Designing a minibinder against a bacterial DUF3842 family protein

The target is a DUF3842 family protein from bacteria, or possibly one domain of it.

Target sequence: METRKKQTICVVDGQGGGIGAVVIKKLKDRFGEDVEIIALGTNAIATAQMLKSRANKGASGTNAIIQTVKKADVIIGPVGIIIPHAMMGEVTGPMAEAISLSDARKVLLPLSQENIDIVGVAGLPLPMLVDELMASHLSFIETQ

Starting binder sequence: MSIRLKNPPTREEAIEAIRRGLAEHGVPASDAEIERLADDIVILLGEPGALPDDEYVFEIGDDDDALWAVAVRADEVDQ

The two are predicted to dock like this:
């Protein structure tokens, strides 16, 4: 019997990697080894934090993110990952562009961004956003 | 290409390992690129126990005129 292709989920984060680490922990709890999780940090400290949450692979920096998101099926992270200069400047223009251009499904957490209002967003704290992500936004992921 | 480093390496040990691996594979790189990769790898390996010894290797890619490194779980690397 033919098995389905294992999906690759890239989790992108910056600064200390805290958002990405929480997401990865929940993804591993839900999907186990049925998905490949790649931690992509804007800096190496963020990547290390996410790897500690049991990502399968990790890489850091603009070029690593550009190359890796080309191969992703799903990209998850705070909305700032598609906003140049977000995360105190850690999100570079080419980085945001590559994430946006990827064929992957983008699932973005609408965390506060300076000078940006997103209409229709309730401003929920991170744990509630991650609960909603797990409950309502990953049904398209195929597992065997 | 894969390189393996002790955890934690010194910065100079990381630089030397990267330089050797790139040379063995015929991949040109500037000193600045090698130092950047080494700094990223040293931070990822950091204090003992930041990443478990022998669970990760580093693959170095050369795409689009830029070098990058990926920490890969060792049991997922096909040598």
């Amino acid at each position: 019997m033919e098995t389905r292709k294992k999906q690759t989920i890239c989790v992108v984060d910056g600064q200390g990697g805290g958002i990405g680490a929480v997401v990865i922990k929940k993804l591993k709890d839900r999907f186990g080894e049925d998905v490949e999780i790649i931690a992509l940090g804007t800096n190496a400290i963020a990547t290390a934090q996410m790897l500690k949450s049991r990502a399968n692979k990790g890489a850091s920096g603009t070029n690593a993110i550009i190359q890796t998101v080309k191969k992703a099926d799903v990209i998850i992270g705070p909305v700032g990952i598609i906003i140049p200069h977000a995360m105190m400047g850690e999100v570079t223009g080419p980085m945001a562009e590559a994430i946006s251009l990827s064929d992957a499904r983008k699932v973005l957490l609408p965390l506060s961004q300076e000078n940006i209002d997103i209409v229709g967003v309730a401003g929920l704290p991170l744990p509630m956003l991650v609960d909603e992500l797990m409950a309502s936004h990953l049904s398209f992921i195929e597992t065997q | 290409m894969s390189i393996r480093l002790k955890n934690p390496p010194t910065r100079e040990e990381a630089i030397e390992a990267i330089r050797r691996g790139l040379a063995e594979h015929g991949v040109p790189a500037s000193d600045a690129e090698i130092e950047r990769l080494a700094d990223d790898i040293v931070i990822l390996l950091g204090e003992p126990g930041a990443l478990p010894d022998d669970e990760y290797v580093f693959e170095i890619g050369d795409d689009d005129d830029a070098l990058w490194a990926v920490a890969v779980r060792a049991d997922e690397v096909d040598q």

All structures and binding effects described here were computed with a model, and none was measured.

The first step combined L44V, in the binder's second helix, with A69L, in its third strand, and predicted binding was weaker. Neither the start nor the mutant could be placed on the target with confidence, so no contact accounts for the difference.

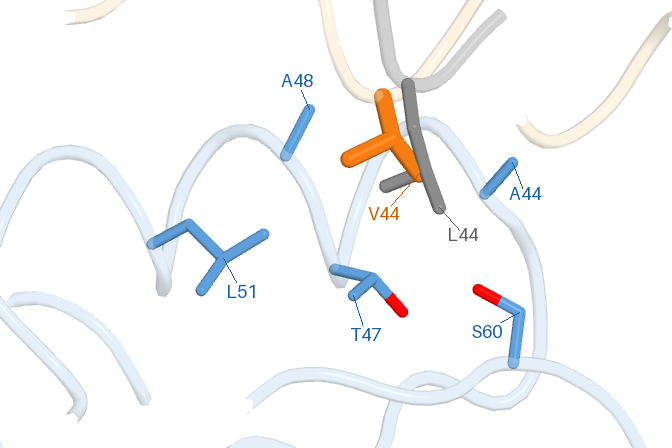
L44V near target A44, T47, A48, L51 and S60, with the old side chain gray, the new one orange and the target's residues blue. These views use one predicted model apiece and draw its polar contacts as dashes; some don't hold up in repeat predictions, and the text doesn't count them.

A69L alone left predicted binding about the same, and the start remained the baseline. The binder's placement was still uncertain. The comparison suggests that the earlier loss came from L44V, which shortens a hydrophobic side chain and branches it next to the backbone, a shape helices tend to disfavor.

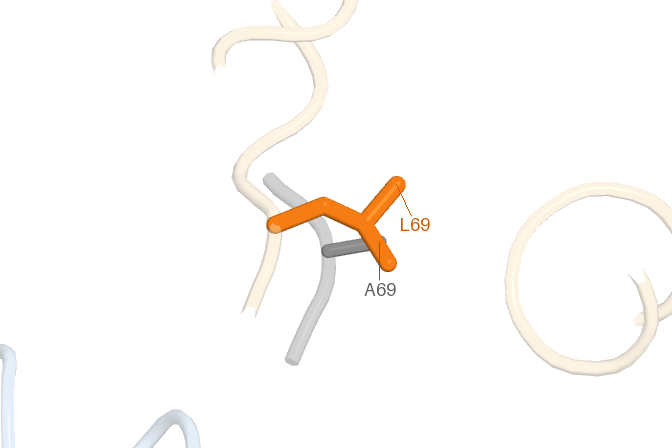
A69L, with no target residue close enough to draw.

D64H, in a binder loop, was predicted to weaken binding. It replaced a negative charge with a mostly neutral ring, but without a reliable pose the cause could not be traced.

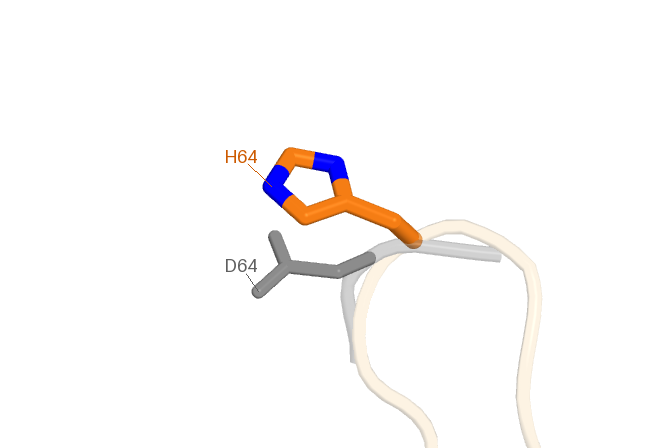
D64H, with the old binder overlaid on the new pose and no target residue within drawing range.

Pairing V70S with A71L in the third strand also gave weaker predicted binding. One position became polar and its neighbor bulkier. The pose stayed unresolved, and the two effects could not be separated.

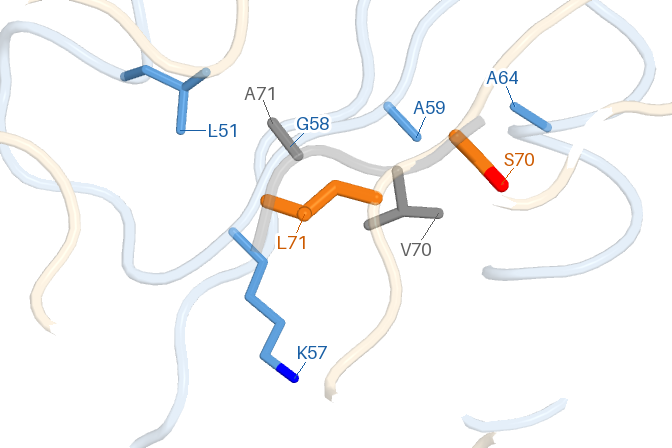
V70S and A71L near target L51, K57, G58, A59 and A64.

L45A, in the second helix, was predicted to strengthen binding greatly and became the baseline. The binder now had a defined pose, although A45 itself made no consistent contact with the target. The benefit was probably indirect: a smaller side chain may have let the helix settle differently against the rest of the binder.

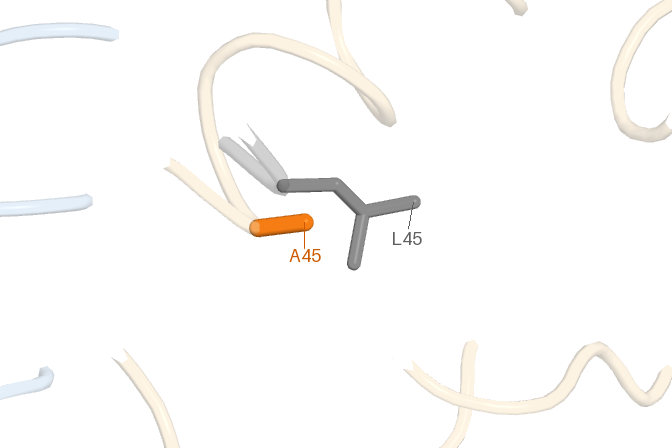
L45A, with no target residue near enough to show.

With A71T, predicted binding was far weaker. Binder A71 had packed against target L51 while its backbone hydrogen-bonded to that of target G58, as happens when neighboring strands pair. With threonine, the model could no longer place the binder confidently. A branched, polar side chain plausibly fit poorly where the two backbones came so close.

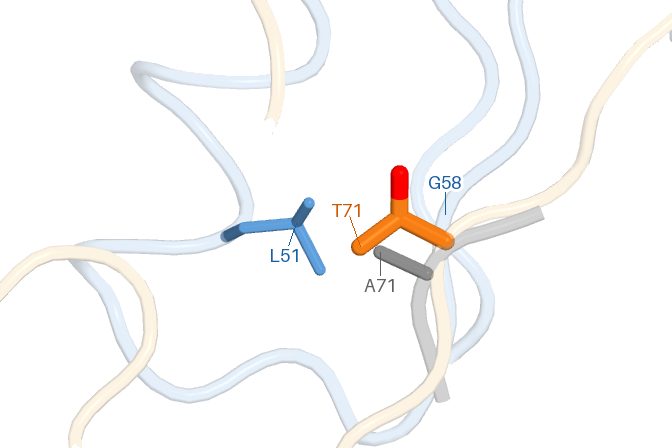
A71T beside target L51 and G58.

The next step joined R36E, in the second helix, with D62H, in the second strand. Predicted binding was stronger, and both were carried forward. Binder R36 had only grazed target N63, and neither new residue held a contact. Elsewhere, binder L44 and E47 came to rest on target A48, and E47 formed a salt bridge with target K52. Binder E55 lost its salt bridge to target R54, and binder Y56 let go of target L51. This rearrangement may explain the gain, but neither mutation can be credited alone.

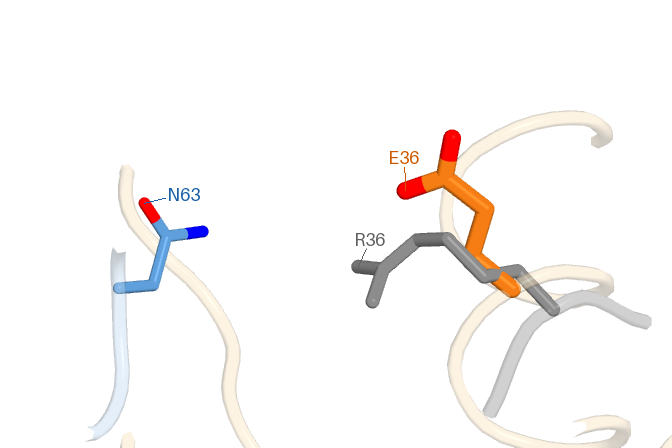
R36E with target N63.

A69L was then tried on this baseline, where it was predicted to strengthen binding and was kept. Like alanine, leucine only brushed target G58, A59 and S60. However, binder V72 gained packing on target K57 and binder R73 on target L51, while a salt bridge between binder D64 and target K70 disappeared. Leucine may have helped seat the strand. A mutation that made no difference in one background can thus matter in another.

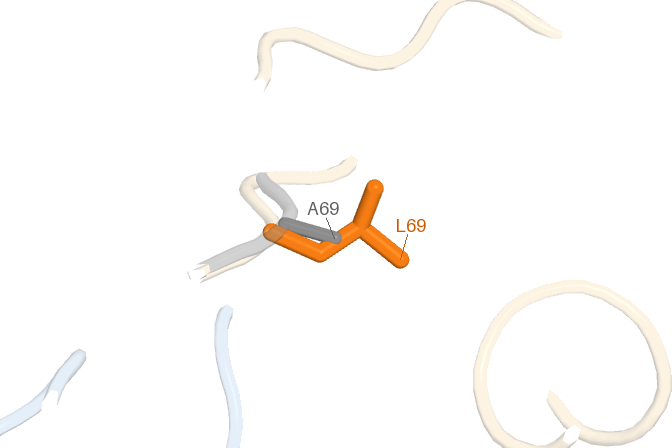
A69L, with no target residue in range of the close-up.

Predicted binding weakened with A50Y, in a binder loop. Alanine had packed on target A48, and tyrosine reached target K52 as well. Yet binder V70 left target A59, and binder R73 gave up its packing and backbone hydrogen bond at target L51 while gaining packing on target N56. The large ring seems to have bought a local contact at the expense of the fit elsewhere.

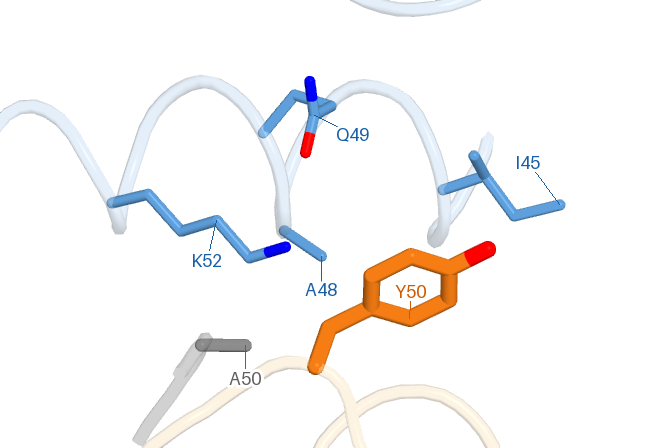
A50Y near target I45, A48, Q49 and K52, with the old binder overlaid on the new pose.

A71L, this time alone, was predicted to weaken binding sharply. Leucine preserved the backbone hydrogen bond to target G58 and added packing on target L51, while binder R73 shifted its packing from target R54 to N56. These contacts hardly explain so large a loss. Since both polar threonine and nonpolar leucine fared badly, limited space was a likelier cause than polarity alone.

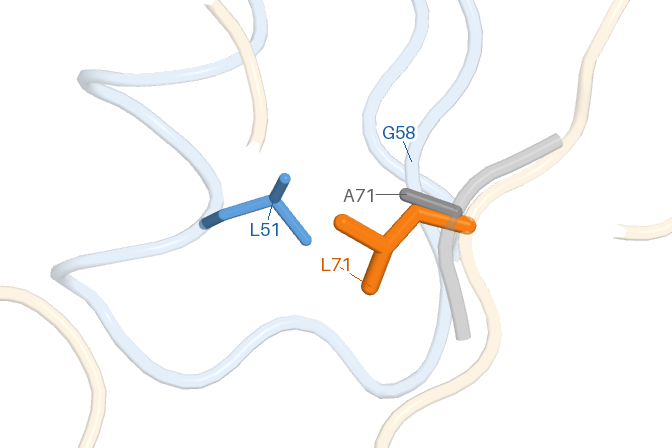
A71L beside target L51 and G58.

A71S together with the loop mutation D78W made predicted binding much weaker. Serine lacked the backbone bond to target G58 and only skimmed G58 and A59, while binder position 78 had no lasting contact before or after. Binder V70 and V72 lost packing on target A59 and K57, respectively, and binder R73 lost its hydrogen bond to target L51. The loosened strand suggests that even a small hydroxyl was unwelcome at position 71, though D78W may have contributed.

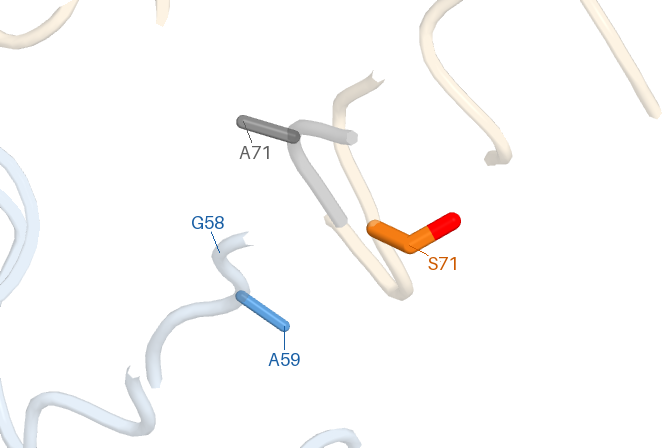
A71S near target G58 and A59, with the old binder overlaid on the new pose.

V70A was predicted to weaken binding. Binder V70 had packed on target K57 and A59, whereas alanine made only glancing contact with G58 and A59. Binder E47 also lost packing on target K52. New contacts from binder D63 to target Q67 and binder D64 to target K70 did not make up the difference. Valine favors strands and can cover the nonpolar stem of a lysine, so both properties were probably missed.

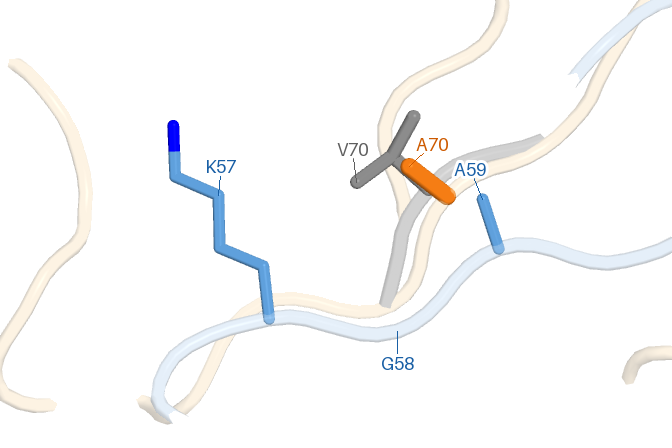
V70A beside target K57, G58 and A59.

A large drop in predicted binding followed I43P in the second helix. Isoleucine had lain against target A44 and I45, but proline reached only A44. Binder R73 also lost packing on target L51 and R54, and binder D75 lost a salt bridge to R54. Proline cannot donate a backbone hydrogen bond, so it may have distorted the helix as well as shrinking its hydrophobic face.

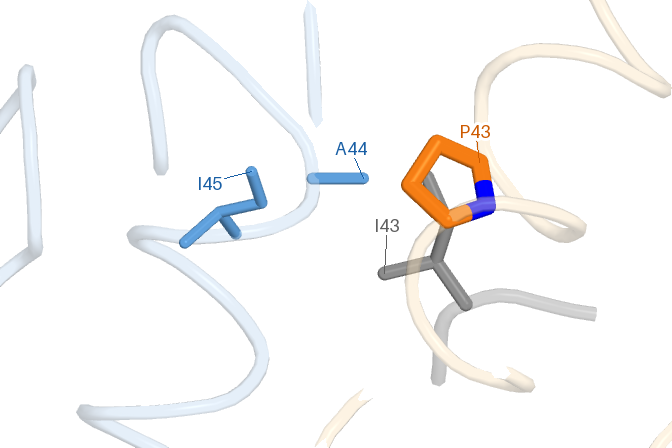
I43P beside target A44 and I45.

L69P and E76D, made together, were predicted to weaken binding severely. Binder E76, in the loop after the third strand, had formed salt bridges with target K28 and R54 and packed on N56. The shorter aspartate made only a hydrogen bond to N56. Proline, like leucine, scarcely met the target, but the whole pose moved, taking binder L44 and E47 off target A48 and restoring the earlier contacts of binder E55 and Y56. Lost reach at position 76, a disrupted strand at 69, or both could be responsible.

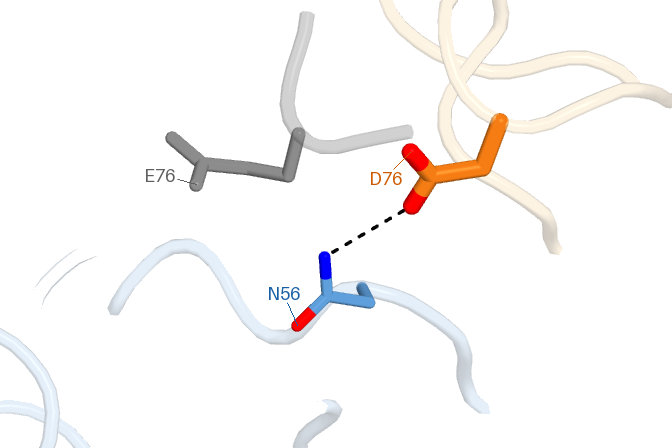
E76D near target N56, with the old binder overlaid on the new pose.

G21N, in the first helix, gave stronger predicted binding and joined the baseline. Neither residue held a contact with the target, and binder V70 even lost its packing on target A59, so the contacts do not explain the gain. Replacing a flexible glycine may have steadied the helix.

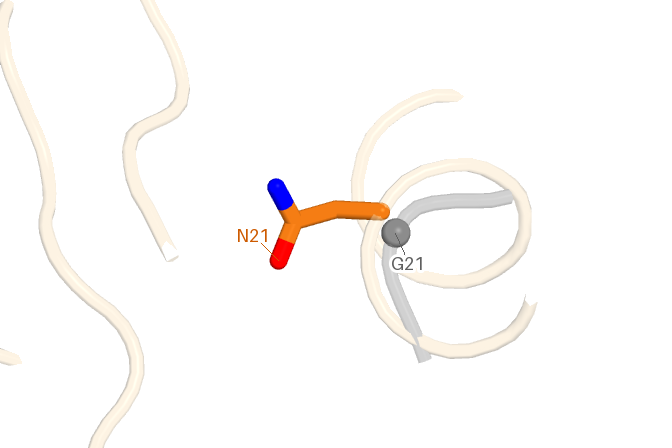
G21N, with no target residue close enough to appear.

Predicted binding fell steeply with A71I. Isoleucine kept the backbone bond to target G58 and packed on that residue too. However, binder R73 lost its hydrogen bond to target L51, and binder E76 lost its salt bridge to target K28 and its packing on R54, as both gained contacts with target N56. Extra bulk at position 71 apparently displaced the loop that follows it.

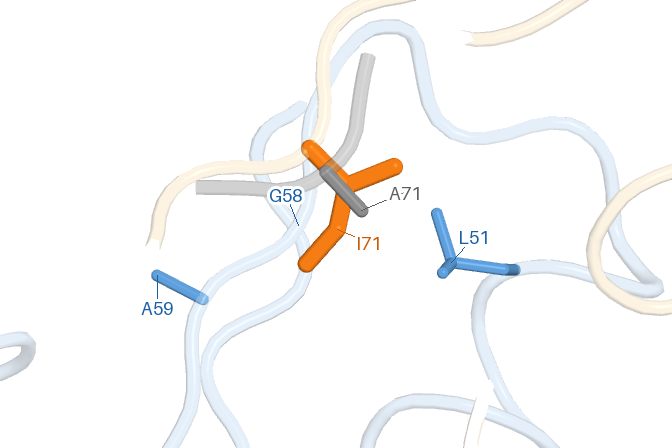
A71I beside target L51, G58 and A59.

D40E, in the second helix, left predicted binding essentially unchanged and was not kept. Aspartate had packed on target A44, while the longer glutamate only lightly touched target A44 and S60. That packing evidently mattered little, or the retained charge was sufficient.

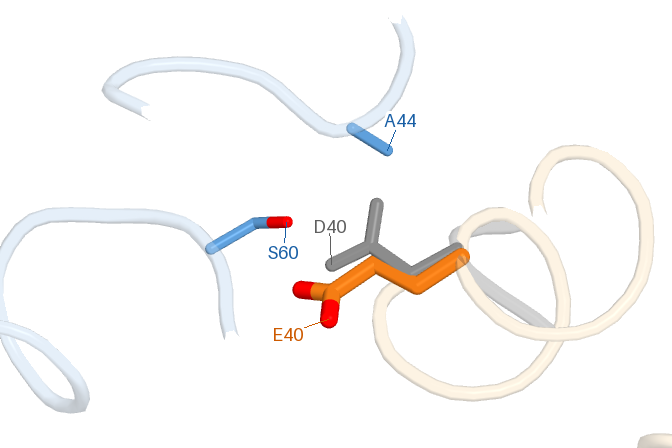
D40E near target A44 and S60.

The best design overall carried G21N, R36E, L45A, D62H and A69L. It had a confidently modelled interface and far stronger predicted binding than the start, although none of these residues was a main contact.

Final binder sequence: MSIRLKNPPTREEAIEAIRRNLAEHGVPASDAEIEELADDIVILAGEPGALPDDEYVFEIGHDDDALWLVAVRADEVDQ

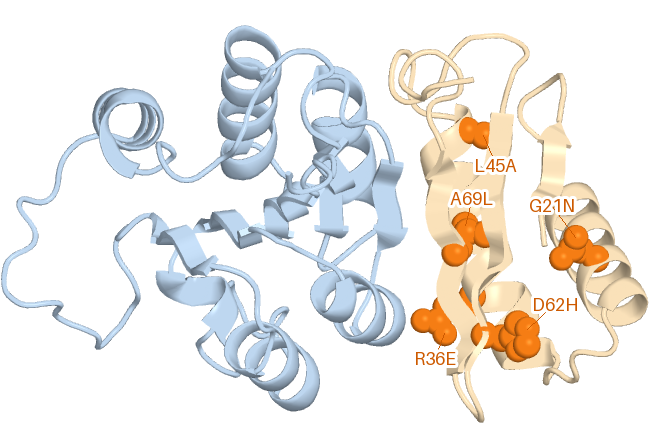
The whole final complex, with the target pale blue, the binder pale orange and the side chains that differ from the start as orange spheres.

For this target, the predictions favor a binder strand paired with the target strand around G58. Alanine suited binder position 71 best, and every replacement tried there lowered predicted binding. On either side, V70 and V72 supplied nonpolar packing on target K57, and trimming V70 was costly. Earlier in the strand, binder A66, L67 and W68 met target N63, with W68 also covering A64 and Q67, though these positions were not varied.

The predictions also favor hydrophobic side chains at binder positions 43 and 44, against target A44, I45, T47 and A48, and a small residue at position 50. Long, charged side chains completed the modelled interface: binder E47 paired with target K52, E76 with target K28 and R54, and R73 held target L51 and the backbone of N56 despite lying near the like charge of R54. The changes to avoid are bulk at 50 or 71, proline at 43 and, less certainly, serine at 71, proline at 69 and shorter side chains at 44 or 76.